Client: The site I have in mind features a loop arginine on UPF0102 protein COT25_03000, from the Parcubacteria group. My binder is a nanobody.

Target sequence: MKHIQVGNTGERIARKFCIRKGWNILHTNWRAGRGELDIVAQDGATTIFIEVKSRTSDTFGYPEEALTPHKQQSLRKVISAYCAHFRITRFRVDVLCVEIKGRKANVRHLKDVELLPNSR

Starting nanobody: QVQLVESGGGLVQAGGSLRLSCAASGLTISSYFMGWFRQAPGKEREFVAAIWSDGDTEYADSVKGRFTISRDNSKNTQYLQMNSLKPEDTAVYYCAADSDDDYWSIGLLDYWGQGTQVTVSS

A model of the two together, with the target as the first chain:
């Protein structure tokens, strides 16, 4: 299994997760400046910014579910740009952790993750 | 419209055998992930066995060597041969199918059957 295909598989599984939740996918891989939003989805009046983390079972340790401070700052900037552009007033940030073990994919959903600093 | 119909369940003595069938319509099983899952009372649904379009198979550790998944593409039907049955195999057994023939995730499978009860008496 190629590592590049594992990353693309993780995003494909995450999109399927969003569809099964009944969310409307608005954008994938949306960019502003040097930042990127993996998935932007809508659930009712709430916009959901989704960060996808994926790995194979042959990596050591538990997947790091928390976002680094640097990643959180980067996300805050690109989210601000998105919200300004599309006039979004209500949003949350979710993380989807996709672990691939053999041909089984496990999805963990971290709902409503706070961003540093002053997570709005 | 996709439909999966399980059959072959029943009551059997420990050490006995059963063969479950899952007849599919509205999809061609040779192009799909096909699996068996089970749910005992008070427990979450769990993986039992799977067969992929390329013929690869996967089994839960608890059933390896006792259960065999197979399919007959001409009948569009998959099977689960269950040998050396134990009381802990008692559950409702479900057939499942998914269009993603690379990976499966229990919460994301496209289609499920209605289930068939298997009861193994001691």
């Amino acid at each position: 299994m190629k590592h590049i295909q594992v990353g693309n598989t993780g995003e494909r599984i995450a999109r399927k997760f969003c569809i099964r939740k009944g969310w409307n996918i608005l954008h994938t891989n949306w960019r502003a400046g040097r930042g990127e939003l993996d998935i932007v989805a809508q659930d009712g009046a709430t916009t959901i910014f989704i960060e996808v983390k994926s790995r194979t079972s042959d990596t050591f340790g538990y997947p790091e579910e928390a976002l680094t401070p640097h990643k959180q700052q980067s996300l805050r900037k690109v989210i601000s740009a998105y919200c300004a552009h599309f006039r979004i007033t209500r949003f949350r940030v979710d993380v989807l952790c996709v672990e691939i073990k053999g041909r089984k994919a496990n999805v963990r959903h971290l709902k409503d993750v706070e961003l540093l600093p002053n997570s709005r | 419209q996709v439909q999966l119909v399980e059959s072959g369940g029943g009551l059997v003595q420990a050490g006995g055998s059963l063969r479950l069938s899952c007849a599919a319509s509205g999809l061609t099983i040779s192009s799909y992930f096909m699996g068996w899952f089970r749910q005992a009372p008070g427990k979450e649904r769990e993986f039992v066995a799977a067969i992929w379009s390329d013929g690869d198979t996967e089994y839960a550790d608890s059933v390896k060597g006792r259960f065999t998944i197979s399919r007959d593409n001409s009948k569009n039907t998959q099977y689960l041969q269950m040998n050396s049955l134990k009381p802990e195999d008692t559950a409702v057994y479900y057939c499942a199918a998914d269009s993603d023939d690379d990976y499966w995730s229990i919460g994301l499978l496209d289609y499920w059957g209605q289930g068939t009860q298997v009861t193994v008496s001691s």

Consultant: That is target Arg103, counting sequentially along each chain rather than by an antibody scheme. Nanobody CDR2 and CDR3 both meet it, and CDR3 also reaches a neighboring strand and a helix bearing Arg12, Lys16, Phe17 and Arg20. Every structure and binding effect here is computed, not measured. Each design is compared with the parent sequence, meaning the best so far.

Client: What about Trp104Ile with Leu108Asp, both in CDR3?

Consultant: Trp104 pairs its backbone with target Arg103 and Ala105 and rests against Lys104. Leu108 lies against target Lys16, Phe17 and Arg20, its backbone hydrogen-bonding to Lys16 and Arg20. The pair is predicted to weaken binding. No reliable pose emerges, and neither substitution can be singled out.

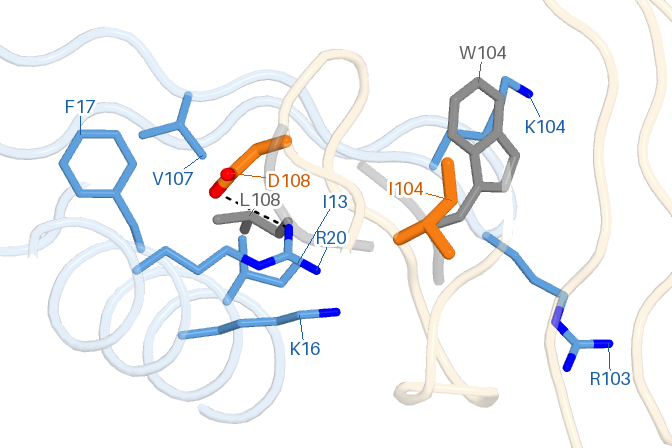
Trp104Ile and Leu108Asp near target Lys16, Phe17, Arg20, Arg103 and Lys104, with old side chains gray, new ones orange and target residues blue. Each close-up shows one of several predicted models, with close polar atoms joined by dashes; the text follows the consensus of the predictions, so the two can differ.

Client: And Leu108Ile alone, at that same helix contact?

Consultant: It is disfavored by the calculation, again without a dependable pose. Isoleucine is just as nonpolar but branches nearer the backbone, so shape may matter here.

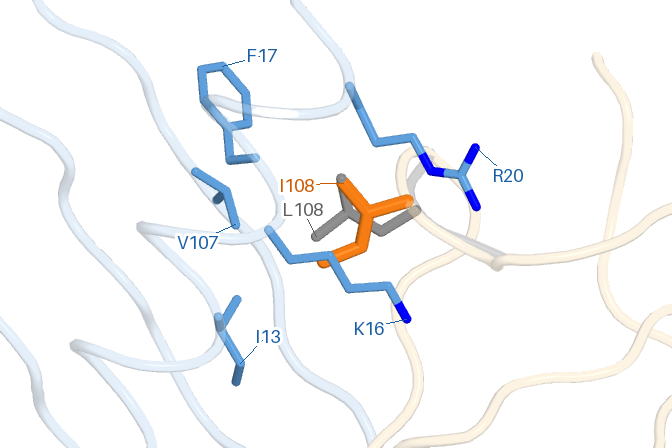
Leu108Ile beside target Lys16, Phe17 and Arg20.

Client: What does Gly107Ile do next door?

Consultant: Gly107 only grazes target Arg20. This design is expected to be a stronger binder and becomes the parent sequence. Isoleucine settles against target Phe17 and Val107, probably covering nonpolar surface that glycine leaves bare.

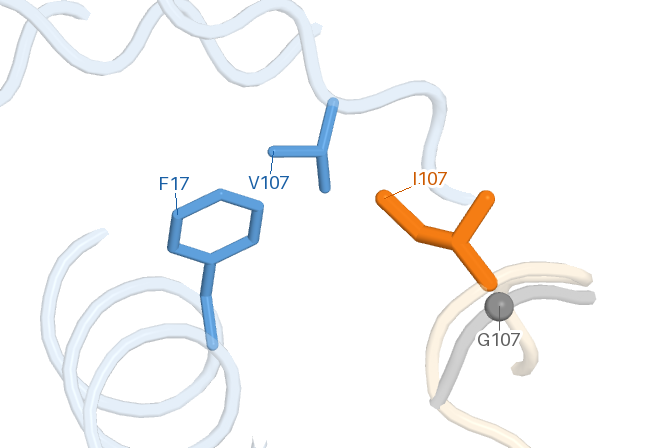
Gly107Ile with target Phe17 and Val107.

Client: How about Asp102Glu, also in CDR3?

Consultant: In the current parent, Asp102 makes a backbone hydrogen bond to target Arg103. The substitution is favored by the calculation and carried forward. Glutamate keeps that bond and forms a salt bridge with target Arg12, as aspartate did in the starting model. Its extra length may make that reach easier.

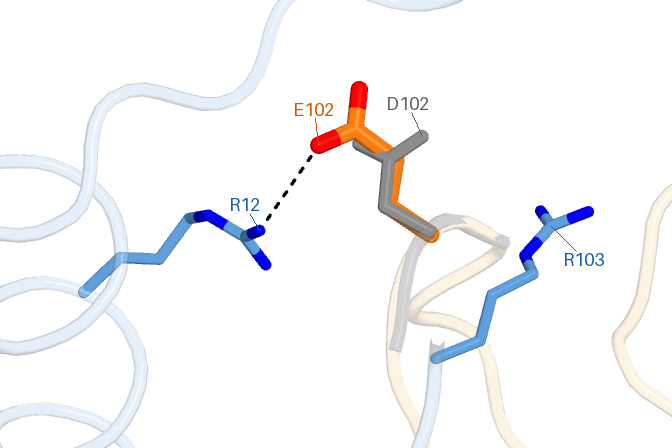
Asp102Glu with target Arg12 and Arg103.

Client: What happens with Ser105Gly?

Consultant: Ser105 sits against target Ala105 and hydrogen-bonds to its backbone. Glycine is predicted to weaken binding. It scarcely reaches Ala105, and although nanobody Tyr103 picks up target Ile13, Leu108 loses its backbone bonds to the helix. The serine hydroxyl may help hold this stretch of CDR3 in place.

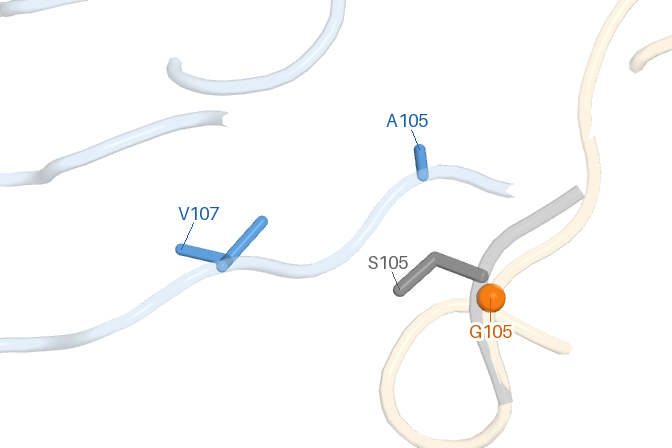
Ser105Gly near target Ala105 and Val107.

Client: And Asp100Val?

Consultant: Asp100, in CDR3, forms a salt bridge with target Arg12. The calculation disfavors the change. Valine leans on target Lys16 instead, apparently a poor exchange for the charge pair.

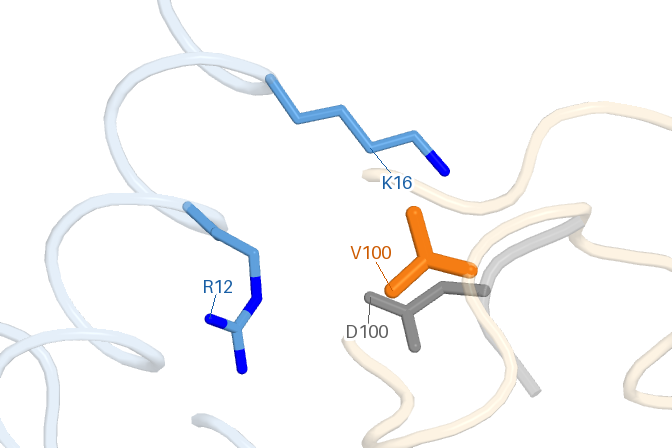
Asp100Val with target Arg12 and Lys16.

Client: What about Leu108Gln, where leucine meets target Lys16, Phe17 and Arg20?

Consultant: Expect a much weaker binder, according to the prediction. Glutamine still touches Lys16 and Arg20 and adds a hydrogen bond to the backbone of target Ile13, but the Phe17 contact and the backbone bond to Arg20 disappear. A polar amide seems ill suited to the aromatic ring.

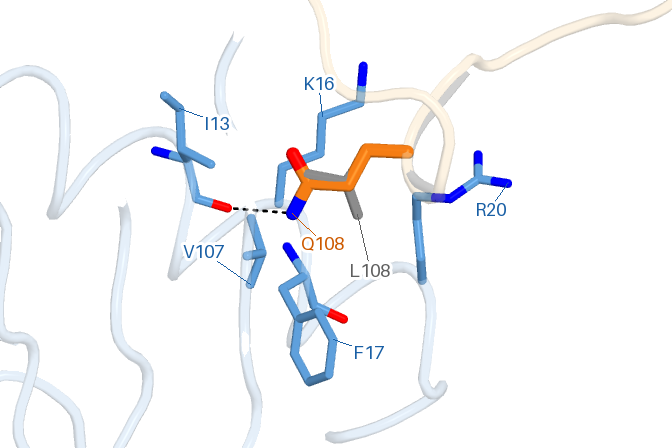
Leu108Gln among target Ile13, Lys16, Phe17 and Arg20.

Client: How does Asp98Gly with Leu109Trp fare?

Consultant: Within CDR3, Asp98 forms a salt bridge with target Lys16, and the Leu109 backbone hydrogen-bonds to target Arg20. The combination is strongly disfavored by the calculation, with no trustworthy pose. Lost charge, added bulk or both could be responsible.

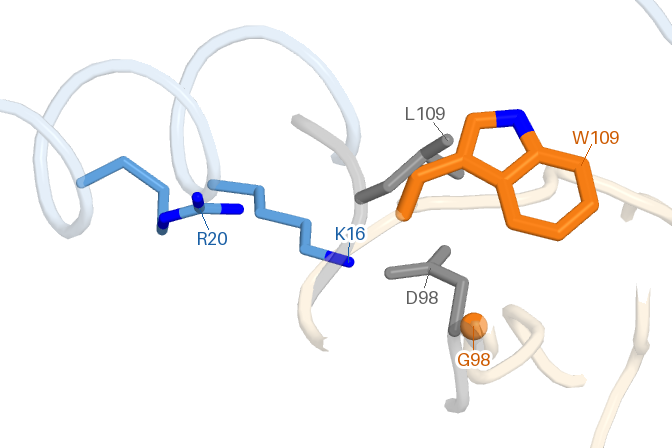
Asp98Gly and Leu109Trp, laid onto the parent's pose, with target Lys16 and Arg20.

Client: And Leu108Val, against the helix?

Consultant: It is predicted to weaken binding greatly. Valine retains contact with target Lys16 and Phe17, but loses Arg20 and the backbone hydrogen bonds. It may be too short to span the patch.

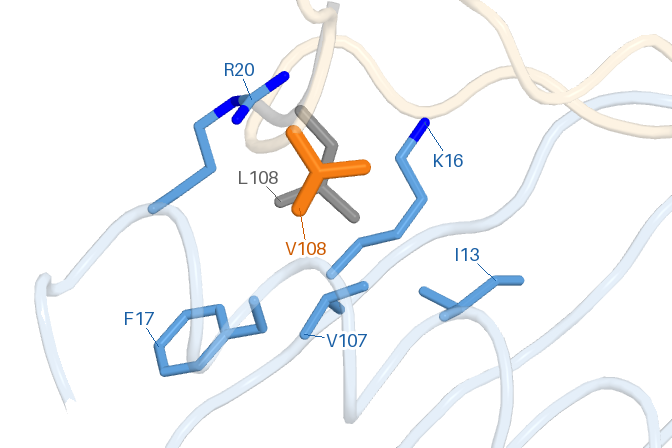
Leu108Val near target Lys16, Phe17 and Arg20.

Client: What of Leu108Ala at the same spot?

Consultant: This design is also expected to be a far weaker binder. Alanine touches only target Lys16, which supports the idea that leucine's reach matters.

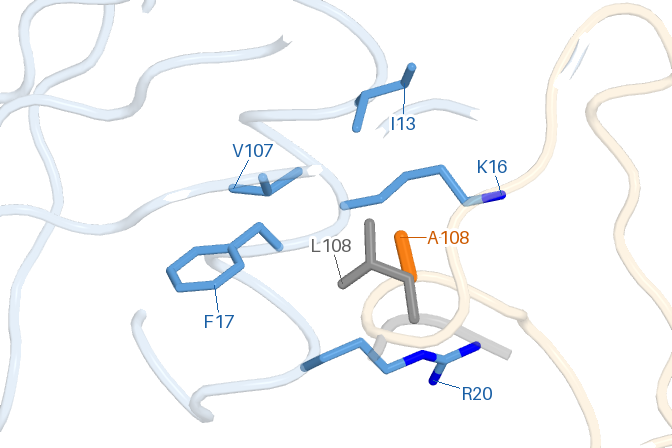
Leu108Ala near target Lys16, Phe17 and Arg20.

Client: How about Trp52Phe in CDR2 with Asp101Ser in CDR3?

Consultant: Trp52 lies against target Arg103, and the Asp101 backbone hydrogen-bonds to that same arginine. Together they are predicted to strengthen binding, so both join the parent sequence. The new residues keep those contacts, while nanobody Glu58 now touches Arg103 and hydrogen-bonds to its backbone. A smaller ring might let Glu58 approach, but the credit cannot be divided between the substitutions.

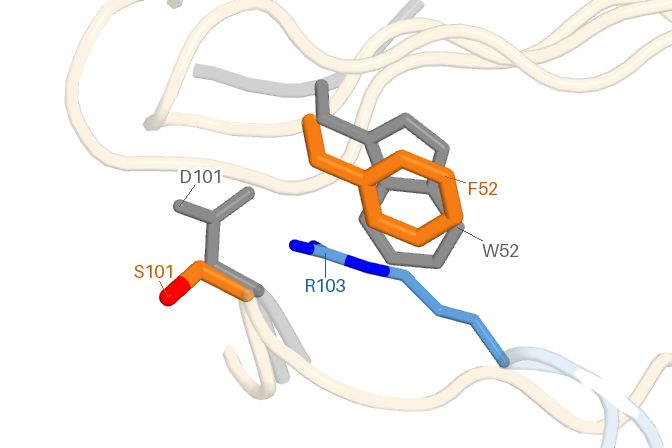
Trp52Phe and Asp101Ser around target Arg103.

Client: What does Asp100Tyr do at the salt bridge to target Arg12?

Consultant: The design is expected to be a weaker binder. Tyrosine rests against target Arg12 and Ile13, but the salt bridge goes, along with nanobody Ser101's backbone bond to target Arg103. As with valine, added packing seems not to replace the charge.

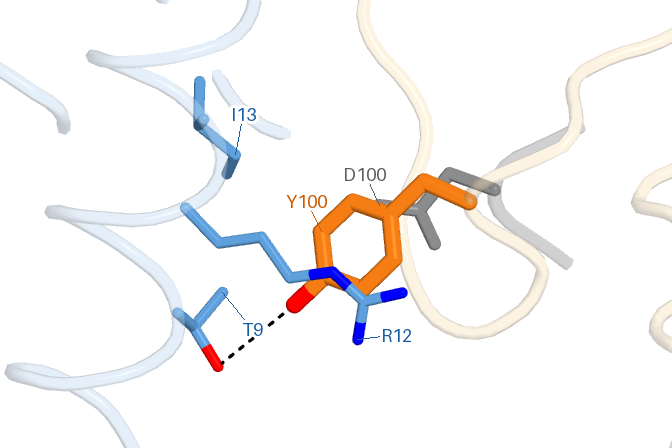
Asp100Tyr beside target Thr9, Arg12 and Ile13.

Client: And Trp104Tyr with Ser105Asp?

Consultant: Trp104 contacts target Arg103, Lys104 and Ala105, and Ser105 bonds to the Ala105 backbone. The calculation heavily disfavors this pair. Tyrosine preserves the backbone pairing, but aspartate touches Ala105 without the hydrogen bond. Nanobody Ser101 also loses its bond to target Arg103, and Ile107 loses target Phe17. The loop may shift, through either substitution or both.

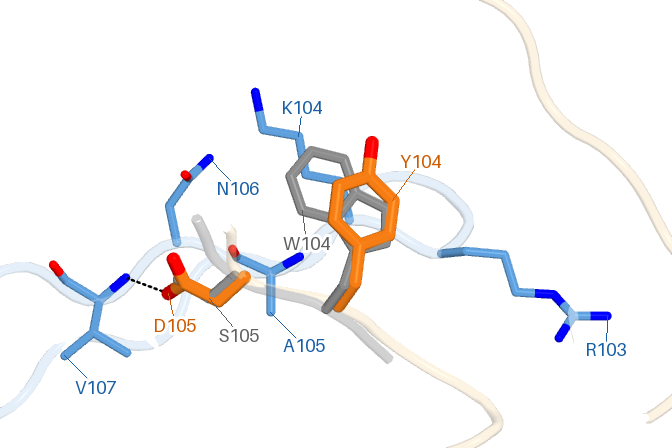
Trp104Tyr and Ser105Asp along target Arg103, Lys104 and Ala105.

Client: What about Ser101Arg with Leu108His?

Consultant: Ser101 bonds through its backbone to target Arg103, while Leu108 covers the helix patch. Binding is predicted to weaken sharply, and no convincing pose is found. Arginine adds positive charge near a positive surface, and histidine puts a polar ring in leucine's place; either could contribute.

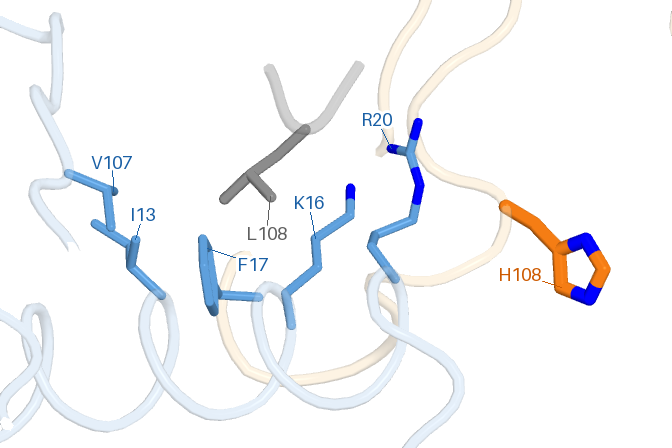
Leu108His, laid onto the parent's pose, near target Lys16, Phe17 and Arg20.

Client: And Trp104Glu alone, where tryptophan rests against target Lys104?

Consultant: It is expected to be a much weaker binder, with no credible pose. Although an acid might seem to suit lysine, the broad ring may be what supports the backbone pairing with the target.

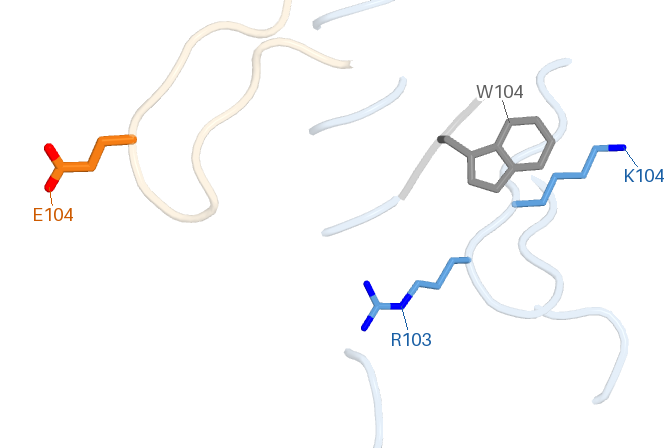
Trp104Glu, laid onto the parent's pose, with target Arg103 and Lys104.

Client: What about Leu108Asp by itself, between target Lys16 and Arg20?

Consultant: It is strongly disfavored by the calculation, and the pose is unreliable. Despite the positive neighbors, a short, charged side chain is probably a poor partner for target Phe17.

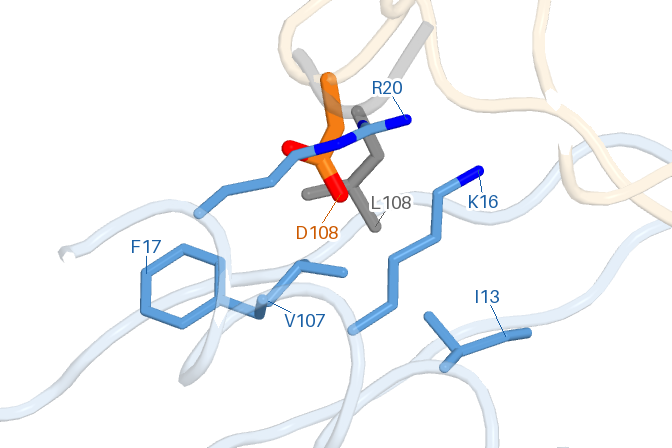
Leu108Asp near target Lys16, Phe17 and Arg20.

Client: And Leu108Gln with Leu109Pro?

Consultant: Both leucines hydrogen-bond through their backbones to target Arg20, and Leu108 also covers Lys16 and Phe17. The pair is predicted to weaken binding greatly, leaving no dependable pose. Glutamine alone was already heavily disfavored, so any added effect of proline's rigid backbone is unknown.

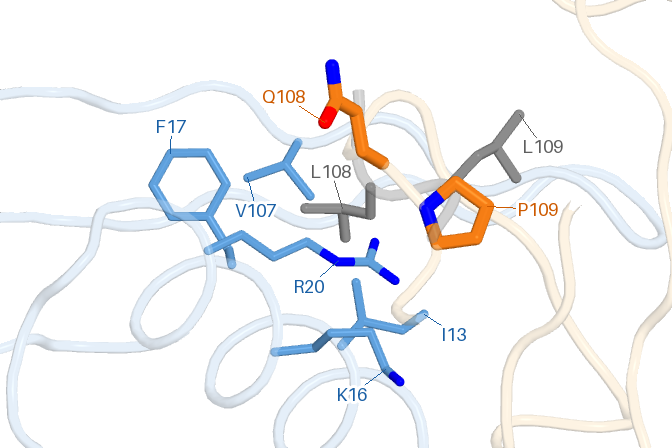
Leu108Gln and Leu109Pro near target Lys16, Phe17 and Arg20.

Client: Which design comes out best overall?

Consultant: The one carrying Trp52Phe, Asp101Ser, Asp102Glu and Gly107Ile. It is expected to be a far stronger binder than the starting nanobody, though confidence in its modelled interface is moderate.

Final sequence: QVQLVESGGGLVQAGGSLRLSCAASGLTISSYFMGWFRQAPGKEREFVAAIFSDGDTEYADSVKGRFTISRDNSKNTQYLQMNSLKPEDTAVYYCAADSDSEYWSIILLDYWGQGTQVTVSS

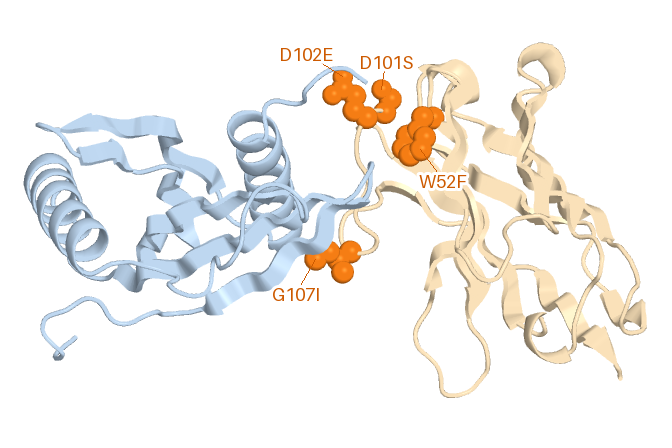
The whole final complex, with the target pale blue, the nanobody pale orange and side chains that differ from the start as orange spheres.

Client: So what does this target want from a binder?

Consultant: The predictions favor acidic side chains facing its positive residues: nanobody Asp100 and Glu102 at target Arg12, Asp98 and Asp110 at Lys16, and Asp54 and Asp56 at Arg103. Of these, only positions 100 and 102 were varied alone. Nanobody Phe52, Glu58, Ser101 and Tyr103 also gather around target Arg103.

Along the target strand, they favor the nanobody's large aromatic Trp104 and the small hydrogen-bonding Ser105. At target Phe17, they favor nonpolar side chains, with isoleucine at nanobody position 107 and specifically leucine at 108, where every replacement tried was disfavored.

They argue against shortening, rebranching or adding polarity to nanobody Leu108, removing the charge of Asp100, or stripping Ser105 of its hydroxyl. They also argue against acids at nanobody positions 104 and 108, where packing appears to matter more than the positive charges nearby.